Mutations at the interface of an antibody Fv with a CSD domain-containing protein

The surface covered by the binder spans a short hydrophobic helix, the glycine- and alanine-rich tail that follows it, and neighbouring strand and loop segments bearing charged side chains. It belongs to a CSD domain-containing protein from Hyphomicrobiaceae. The binder is an antibody Fv, with heavy (HC) and light (LC) chains numbered sequentially rather than by an antibody scheme. All structures and binding effects described here are computed and await experimental confirmation.

Target sequence: MYGEIKKFRSDLGVGIIAAEDGRAYRFKRTEILNRRDDLEGQEVHFELGDLKVREIIVLAGSPWMAFGGVAL

Starting design: VH: QVQLQQSGPRLVRPSQTLSLTCAISGDSISSRLSVSSWIRQSPSRGLEWLGRTPYLSRWHNKYAVSVESRITVNPDTSRNQFTLQLNSVTPEDTALYYCARFIEQPYDGPIRAYWGQGTLVTVSS VL: QSALTQPASVSGSPGQSITISCTGTSSDVGKYKYVHWYQQHPDKAPKVLLYEVSKRASGVSSRFSGSKSGNTASLTISGLQAEDQADYHCQSTDSNDQVVFGGGTKLTVL

In silico complex, binder last:
Amino acid sequence: MYGEIKKFRSDLGVGIIAAEDGRAYRFKRTEILNRRDDLEGQEVHFELGDLKVREIIVLAGSPWMAFGGVAL
Amino acid sequence: QVQLQQSGPRLVRPSQTLSLTCAISGDSISSRLSVSSWIRQSPSRGLEWLGRTPYLSRWHNKYAVSVESRITVNPDTSRNQFTLQLNSVTPEDTALYYCARFIEQPYDGPIRAYWGQGTLVTVSS
Amino acid sequence: QSALTQPASVSGSPGQSITISCTGTSSDVGKYKYVHWYQQHPDKAPKVLLYEVSKRASGVSSRFSGSKSGNTASLTISGLQAEDQADYHCQSTDSNDQVVFGGGTKLTVL
């Protein structure tokens, strides 16, 4: 599922994803597979199990962008 | 151990379709932290990126503008391979063709890159 | 698309440091951190050395380092060794989502 990180509390390591299904999901930094420093406004892909966000991939950068442009 | 094995013809006539296959062992083509790409190399043009196909719920193909009207990259999960099709070839498409996979490690691990052995394709009459 | 500019050749002696430049534009090298370096020995596929300007790929020696200033990226090889004799390519991504390569640099170890 795709979404955008709308808010991220770096002091708490938690944030909100606005997903393509029109829902908002809470997430923890520890669920991000590819670490990035600038999370707010970033596009993501994630797995959803039992309404919980898992395996978050930030789409900017390698390998998605670095070898095929700046967009997915 | 990840390996990429290329196959396909070495001689193609002008106006025909160039078709190459890259078979992957030791990893899944649909792995979420990976991308599969085609890159070619010639003395006159150097390295040229042709296109790539990552999987995130669906395949997200992107192609080089210079070939985008003639190129298709087809992933095949059942055979764990991906193909290059380049239509309407000319002698300017003569090059050494590589497939490559780039894999990001979780939690900021360094990337790993794997390349096929290369296929020298000559386009001539 | 425009190619990135690299010197055609550079040379150095064992133990020395050398630097290879890669000059692009404000729409590619100057805009994005997606600048990569490849090493290619004769008759072999390229190998990723550095990605995102300065990050080393798996198994790459710390003798290889990278930096960027303005529209120019640099690859530095310290403690030059005979096996470093190869072609070196830089790559960037432009604002049109296109991968752009440099012309390559032949490094000779004397």

Step 1. HC R32S/S57Q replaces two residues that hydrogen bond to target H45. HC R32 also forms salt bridges with target E47 and E55 and rests against target I57. Carrying these mutations, the binder is predicted to be impaired relative to the starting design, which is retained. The variant cannot be placed reliably, but removing a positive charge beside two carboxylates is a plausible cause.

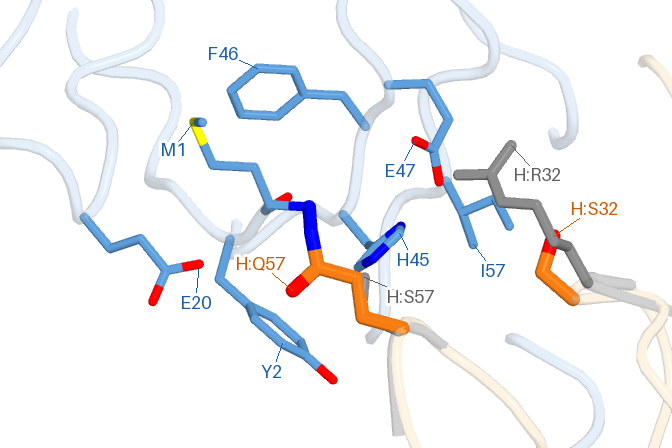
Close-up of HC R32S/S57Q with target H45, E47 and I57, showing old side chains in gray, new ones in orange and target residues in blue. Only one of the repeated predictions is pictured each time, with dashes for its possible hydrogen bonds; the description keeps to bonds found in a majority of the models.

Step 2. HC R32I/S37Y exchanges the same salt-bridging arginine for a hydrophobic residue and enlarges a serine that only grazes target F67. With this pair, the binder is expected to hold the target less avidly than the starting design does. No dependable model of the complex emerges. Isoleucine, like serine, cannot pair with the glutamates, although the tyrosine may also contribute.

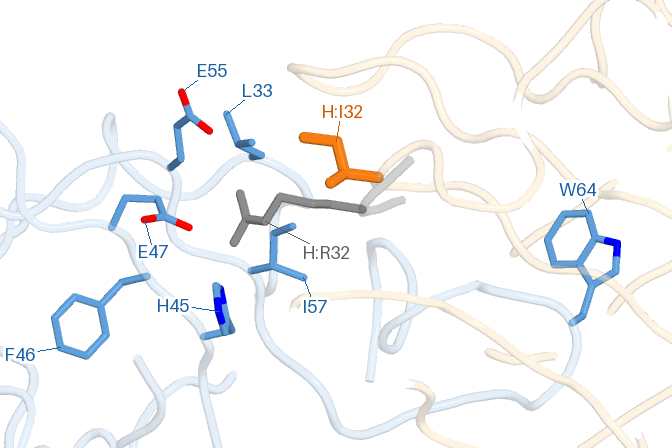
Close-up of HC R32I with target H45, E47, E55 and I57.

Step 3. HC S34G and LC D97N alter a serine in marginal contact with target P63 and an aspartate hydrogen bonded to the backbone of target A71. After these mutations, predicted affinity is about level with the starting design, and neither is kept. HC G34 brushes target P63 and W64, while LC N97 lies against target G69 and bonds to the backbone of target V70 and A71. The charge at LC 97 thus seems dispensable when hydrogen bonding survives.

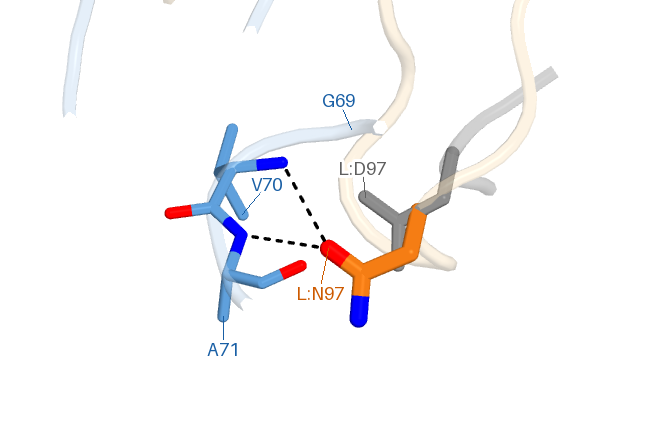
Close-up of LC D97N with target G69, V70 and A71.

Step 4. HC L33F/D108N changes a leucine nestled against target L33 and I57, and an aspartate that contacts target R35 and hydrogen bonds to its backbone. The change decreases computed affinity relative to the starting design. The variant's position is uncertain, so it is only an inference that a rigid ring fits this aliphatic patch less well than leucine.

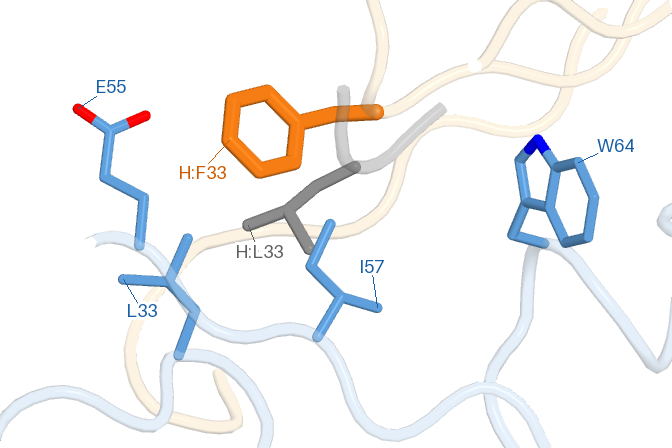
Close-up of HC L33F with target L33, I57 and W64.

Step 5. HC L33E/S37Y puts a carboxylate in place of the leucine touching target L33 and I57, and a tyrosine in place of the serine near target F67. The predicted outcome is a loss of binding against the starting design, with no trustworthy view of the new contacts. Burying a charge among hydrocarbons is usually costly, and the tyrosine could crowd the helix.

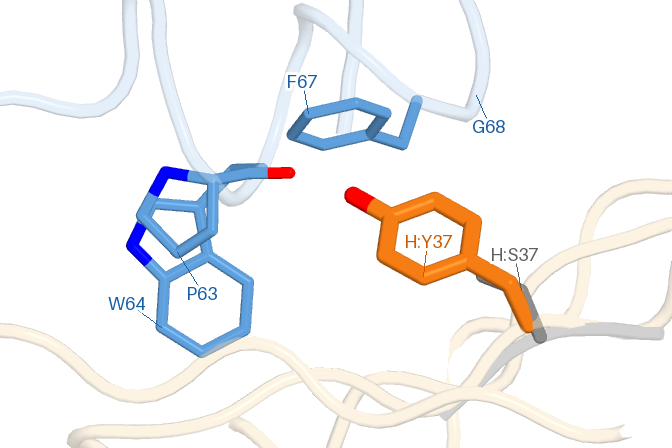
Overlay of HC S37Y on the earlier design's pose, with target P63, W64 and F67.

Step 6. HC L33W/E104T enlarges that same leucine and shortens a glutamate that forms a salt bridge with target R36 and leans on target P63. In the prediction, this variant's engagement likely fades compared with the starting design. Its binding geometry is unresolved, and either the bulky indole or the missing negative charge could be responsible.

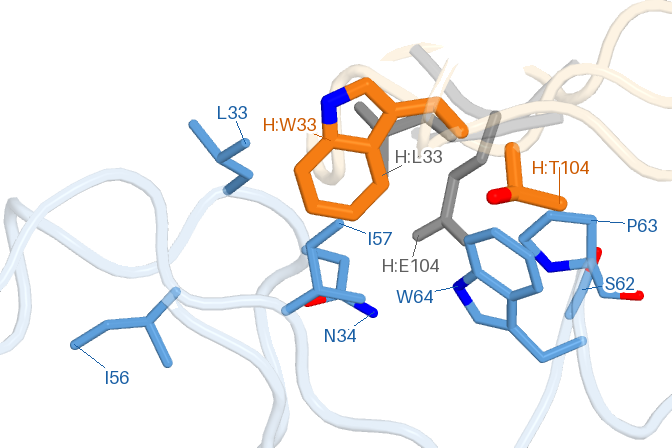
Overlay of HC L33W/E104T on the earlier design's pose, with target L33, N34, I57 and P63.

Step 7. HC S34L/E104S replaces the serine skirting target P63 and the glutamate paired with target R36. Carrying both mutations, the binder is impaired in modelled binding, so the starting design remains the best design so far. Again the complex is poorly defined. The feature shared with step 6 is removal of HC E104, which suggests, without isolating it, that its salt bridge matters.

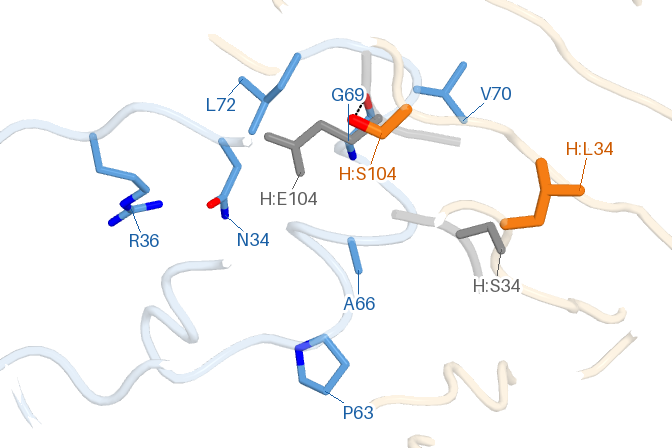
Close-up of HC S34L/E104S with target N34, R36 and P63.

Step 8. HC D108S and LC T93V change the aspartate bonded to the backbone of target R35 and a threonine resting on target G69. With these mutations, the binder is predicted to bind far more avidly, and it becomes the best design so far. LC V93 touches both target G69 and V70, whereas HC S108 makes no persistent contact and LC V99 loses touch with target F67. Exchanging a hydroxyl for a methyl plausibly suits the nonpolar tail, and removing the aspartate may spare a cost of shedding water. These modest contact changes do not fully explain so large a gain, nor assign it to either mutation.

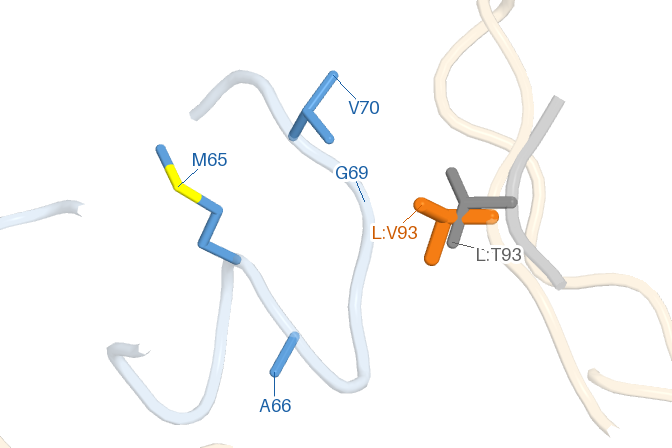
Overlay of the old binder on the new pose at LC T93V, with target A66, G69 and V70.

Step 9. HC F102T/E104Y replaces a phenylalanine lying against target F67 and the glutamate that, in the step 8 design, contacts target N34 and P63 and pairs with target R36. After this change, the binder shows a large loss in computed affinity, and the variant is set aside. The binder shifts on the target: HC T102 meets target V70 and the backbone of target A71, while HC Y104 moves onto target F67. HC R52 also loses its bond to the backbone of target G68. The two original side chains probably help hold the interface in register.

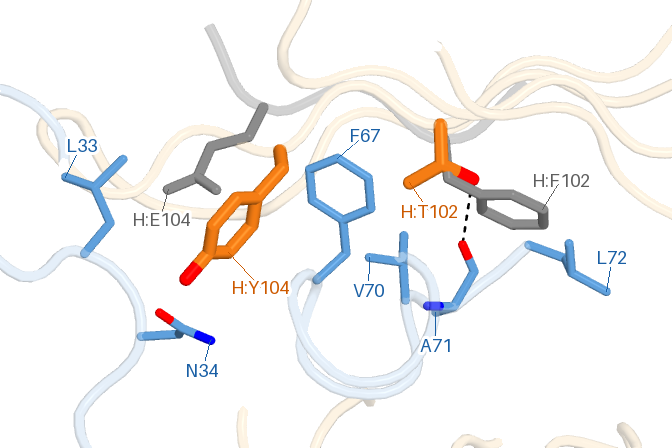
Overlay of the old binder on the new pose at HC F102T/E104Y, with target N34, F67, V70 and A71.

Step 10. HC R32K/P54F changes the arginine that engages target H45, E47, E55 and I57, and a proline set against target W64. The pair increases predicted affinity over the step 8 design and is carried forward. HC K32 keeps both salt bridges, though not the hydrogen bonds to target H45 and the backbone of target E55. HC F54 contacts target W64 and L72, as HC L56 gives up the latter. Together with steps 1 and 2, this suggests that position HC 32 needs positive charge more than arginine itself, but the source of the gain is not isolated.

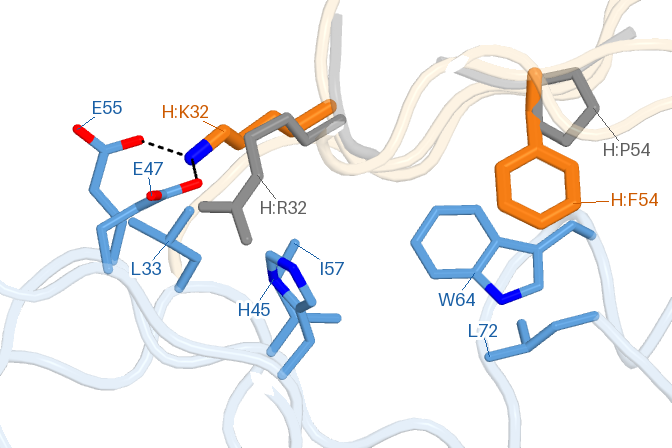
Close-up of HC R32K/P54F with target E47, E55, W64 and L72.

Step 11. HC Q105P and LC D97Y replace a glutamine with no lasting target contact and the aspartate that touches target A71 and bonds to its backbone. The computed outcome is a loss of binding relative to the step 10 design. LC Y97 lies along target V70 and A71 without the hydrogen bond, HC P105 stays clear of the target, and HC V35 parts from target W64. The missing bond may be the cause, as may a loop constrained by proline.

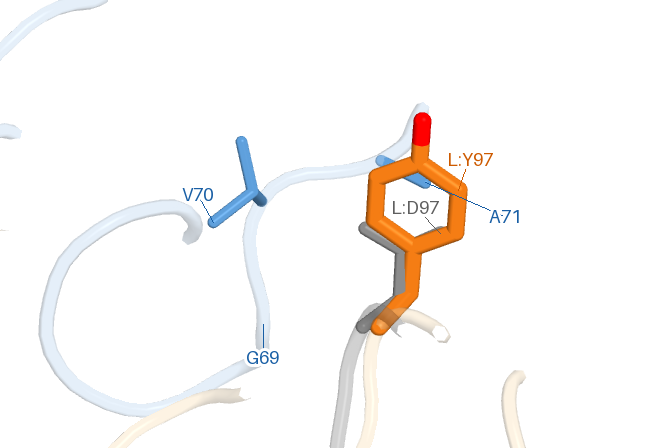
Close-up of LC D97Y with target G69, V70 and A71.

Step 12. HC I103T, at a residue only just reaching target P63, accompanies LC D97Y at the aspartate bonded to target A71. This variant's modelled engagement likely fades sharply, leaving the step 10 design in place. The tyrosine behaves as before and HC T103 remains peripheral, but HC L33 separates from target L33, and LC V99 from target G68. The steeper decline may mean that HC I103 supports the shape of its loop, since its direct contacts offer no explanation.

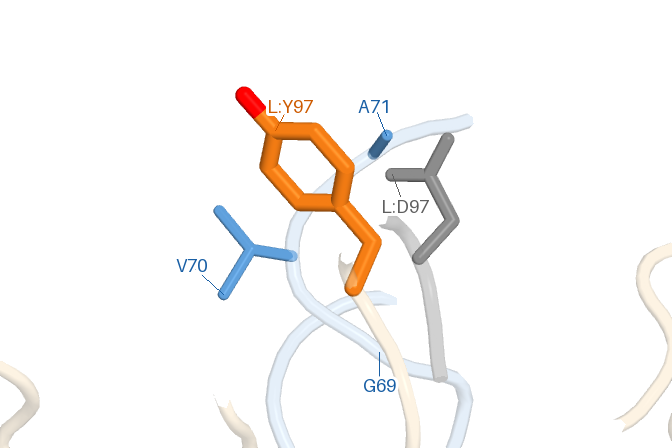
Close-up of LC D97Y beside target G69, V70 and A71.

Step 13. HC F54G/Y107R removes the ring touching target W64 and L72, and replaces a tyrosine that rests on target L33 and shares a backbone-to-backbone hydrogen bond with it. Carrying these mutations, the binder is improved in predicted binding over the step 10 design and becomes the best design so far. HC R107 preserves the backbone bond. HC G54 scarcely reaches target W64, but HC K32 gains a backbone hydrogen bond to that tryptophan, HC R52 settles against it, and HC L56 regains target L72. Glycine may give its neighbours room to close in, although the new arginine could also contribute. The ring introduced in step 10 appears not to be essential.

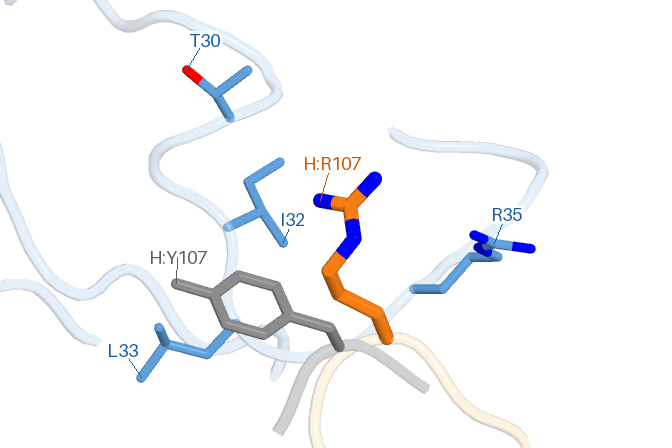
Close-up of HC Y107R with target I32, L33 and R35.

Step 14. HC F102K and LC D97M change the phenylalanine against target F67 and the aspartate bonded to target A71. Together they decrease expected affinity relative to the step 13 design. HC K102 contacts target A66 and F67, and LC M97 touches target G69 without a hydrogen bond. HC R52 also loses its hold on target G68 and A71. A charge beside the hydrophobic helix and a loosened tail are both plausible causes.

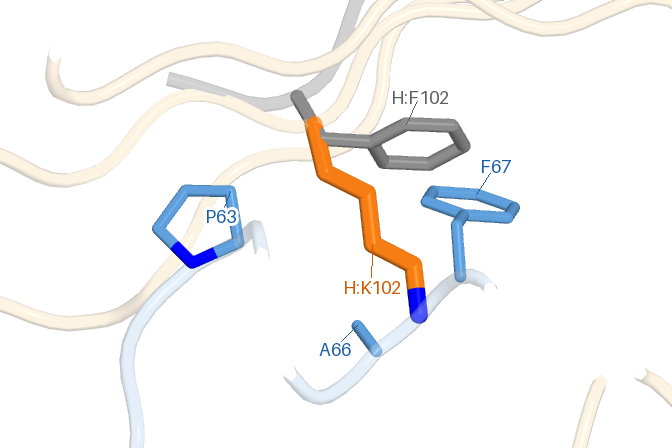
Close-up of HC F102K with target P63, A66 and F67.

Step 15. HC F102R/E104D replaces the same aromatic partner of target F67 and shortens the glutamate, which now hydrogen bonds to target N34 as well as meeting target R36 and P63. After these mutations, the binder shows a large predicted loss in affinity against the step 13 design. No reliable arrangement is found. Arginine probably suits the nonpolar site poorly, and aspartate, despite keeping the charge, may fall short of the glutamate's partners.

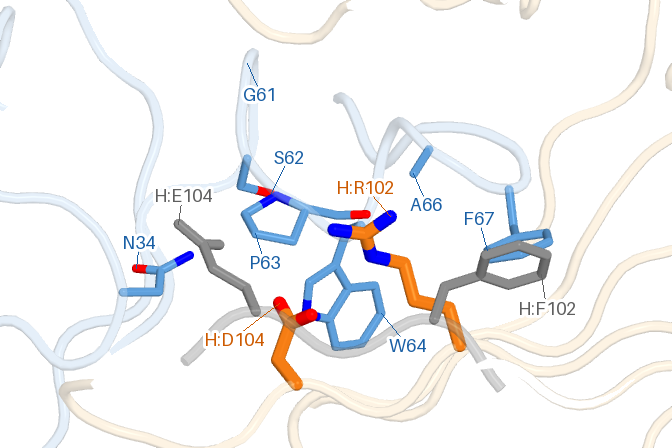
Close-up of HC F102R/E104D with target N34, P63 and F67.

Step 16. HC R52T/G54I alters an arginine that lies against target W64 and G68 and bonds to the backbone of target G68 and A71, along with the glycine near target W64. The change greatly decreases computed affinity, and the step 13 design is retained. HC T52 instead contacts target F67 and its backbone, and HC I54 meets target W64, while HC K32 loses its bond to that tryptophan and HC L56 leaves target L72. Threonine is probably too short to secure the tail. Bulk at HC 54 is a less convincing explanation by itself, since phenylalanine is accommodated in step 10.

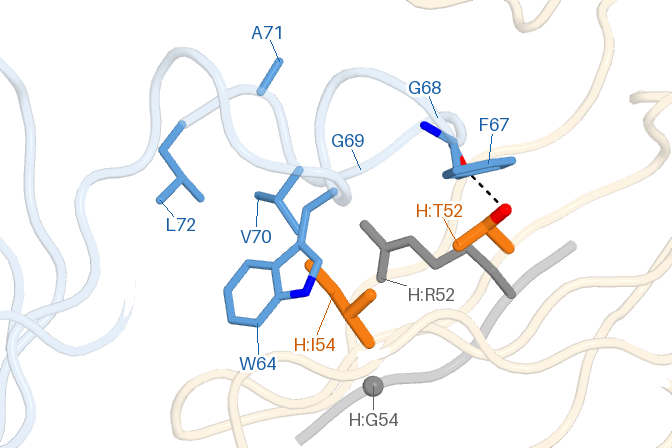
Close-up of HC R52T/G54I with target W64, F67, G68 and A71.

The best design overall is that of step 13, which carries HC R32K/P54G/Y107R/D108S and LC T93V. It is predicted to bind far better than the starting design, and its interface is modelled with confidence.

Final design: VH: QVQLQQSGPRLVRPSQTLSLTCAISGDSISSKLSVSSWIRQSPSRGLEWLGRTGYLSRWHNKYAVSVESRITVNPDTSRNQFTLQLNSVTPEDTALYYCARFIEQPRSGPIRAYWGQGTLVTVSS VL: QSALTQPASVSGSPGQSITISCTGTSSDVGKYKYVHWYQQHPDKAPKVLLYEVSKRASGVSSRFSGSKSGNTASLTISGLQAEDQADYHCQSVDSNDQVVFGGGTKLTVL

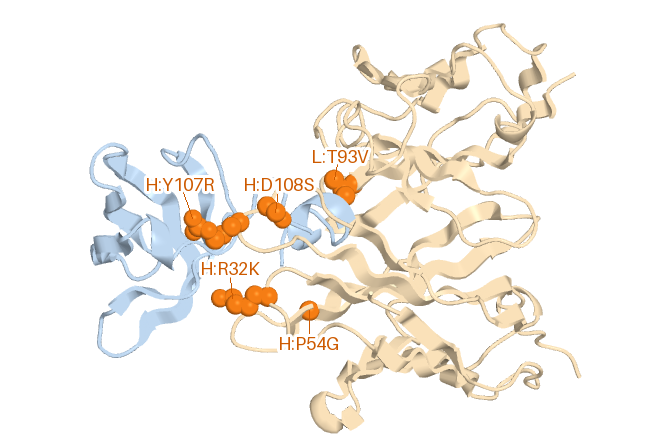
The whole final complex, with the target in pale blue, the binder in pale orange and the side chains that differ from the start as orange spheres.

Because mutations are always tested in pairs, the preferences of individual positions remain inferences. On the charged part of the target, the predictions favor complementary side chains: lysine or arginine at HC 32 for target E47 and E55, and glutamate at HC 104 for target R36 and N34. On the nonpolar part, they favor leucine at HC 33 against target L33 and I57, phenylalanine at HC 102 against target F67, and valine at LC 93 against target V70, the last introduced alongside serine at HC 108. The backbone of the tail appears best served by hydrogen bonds from arginine at HC 52 and aspartate or asparagine at LC 97.

There is more latitude at HC 54, where both glycine and phenylalanine appear in designs with predicted gains, and at HC 107, which bonds through its backbone. The predictions disfavor variants that neutralize HC 32, shorten or neutralize HC 104, put an aromatic or acidic residue at HC 33 or a tyrosine at HC 37, make HC 102 polar or charged, shorten HC 52, or trade the hydrogen bond at LC 97 for nonpolar contact.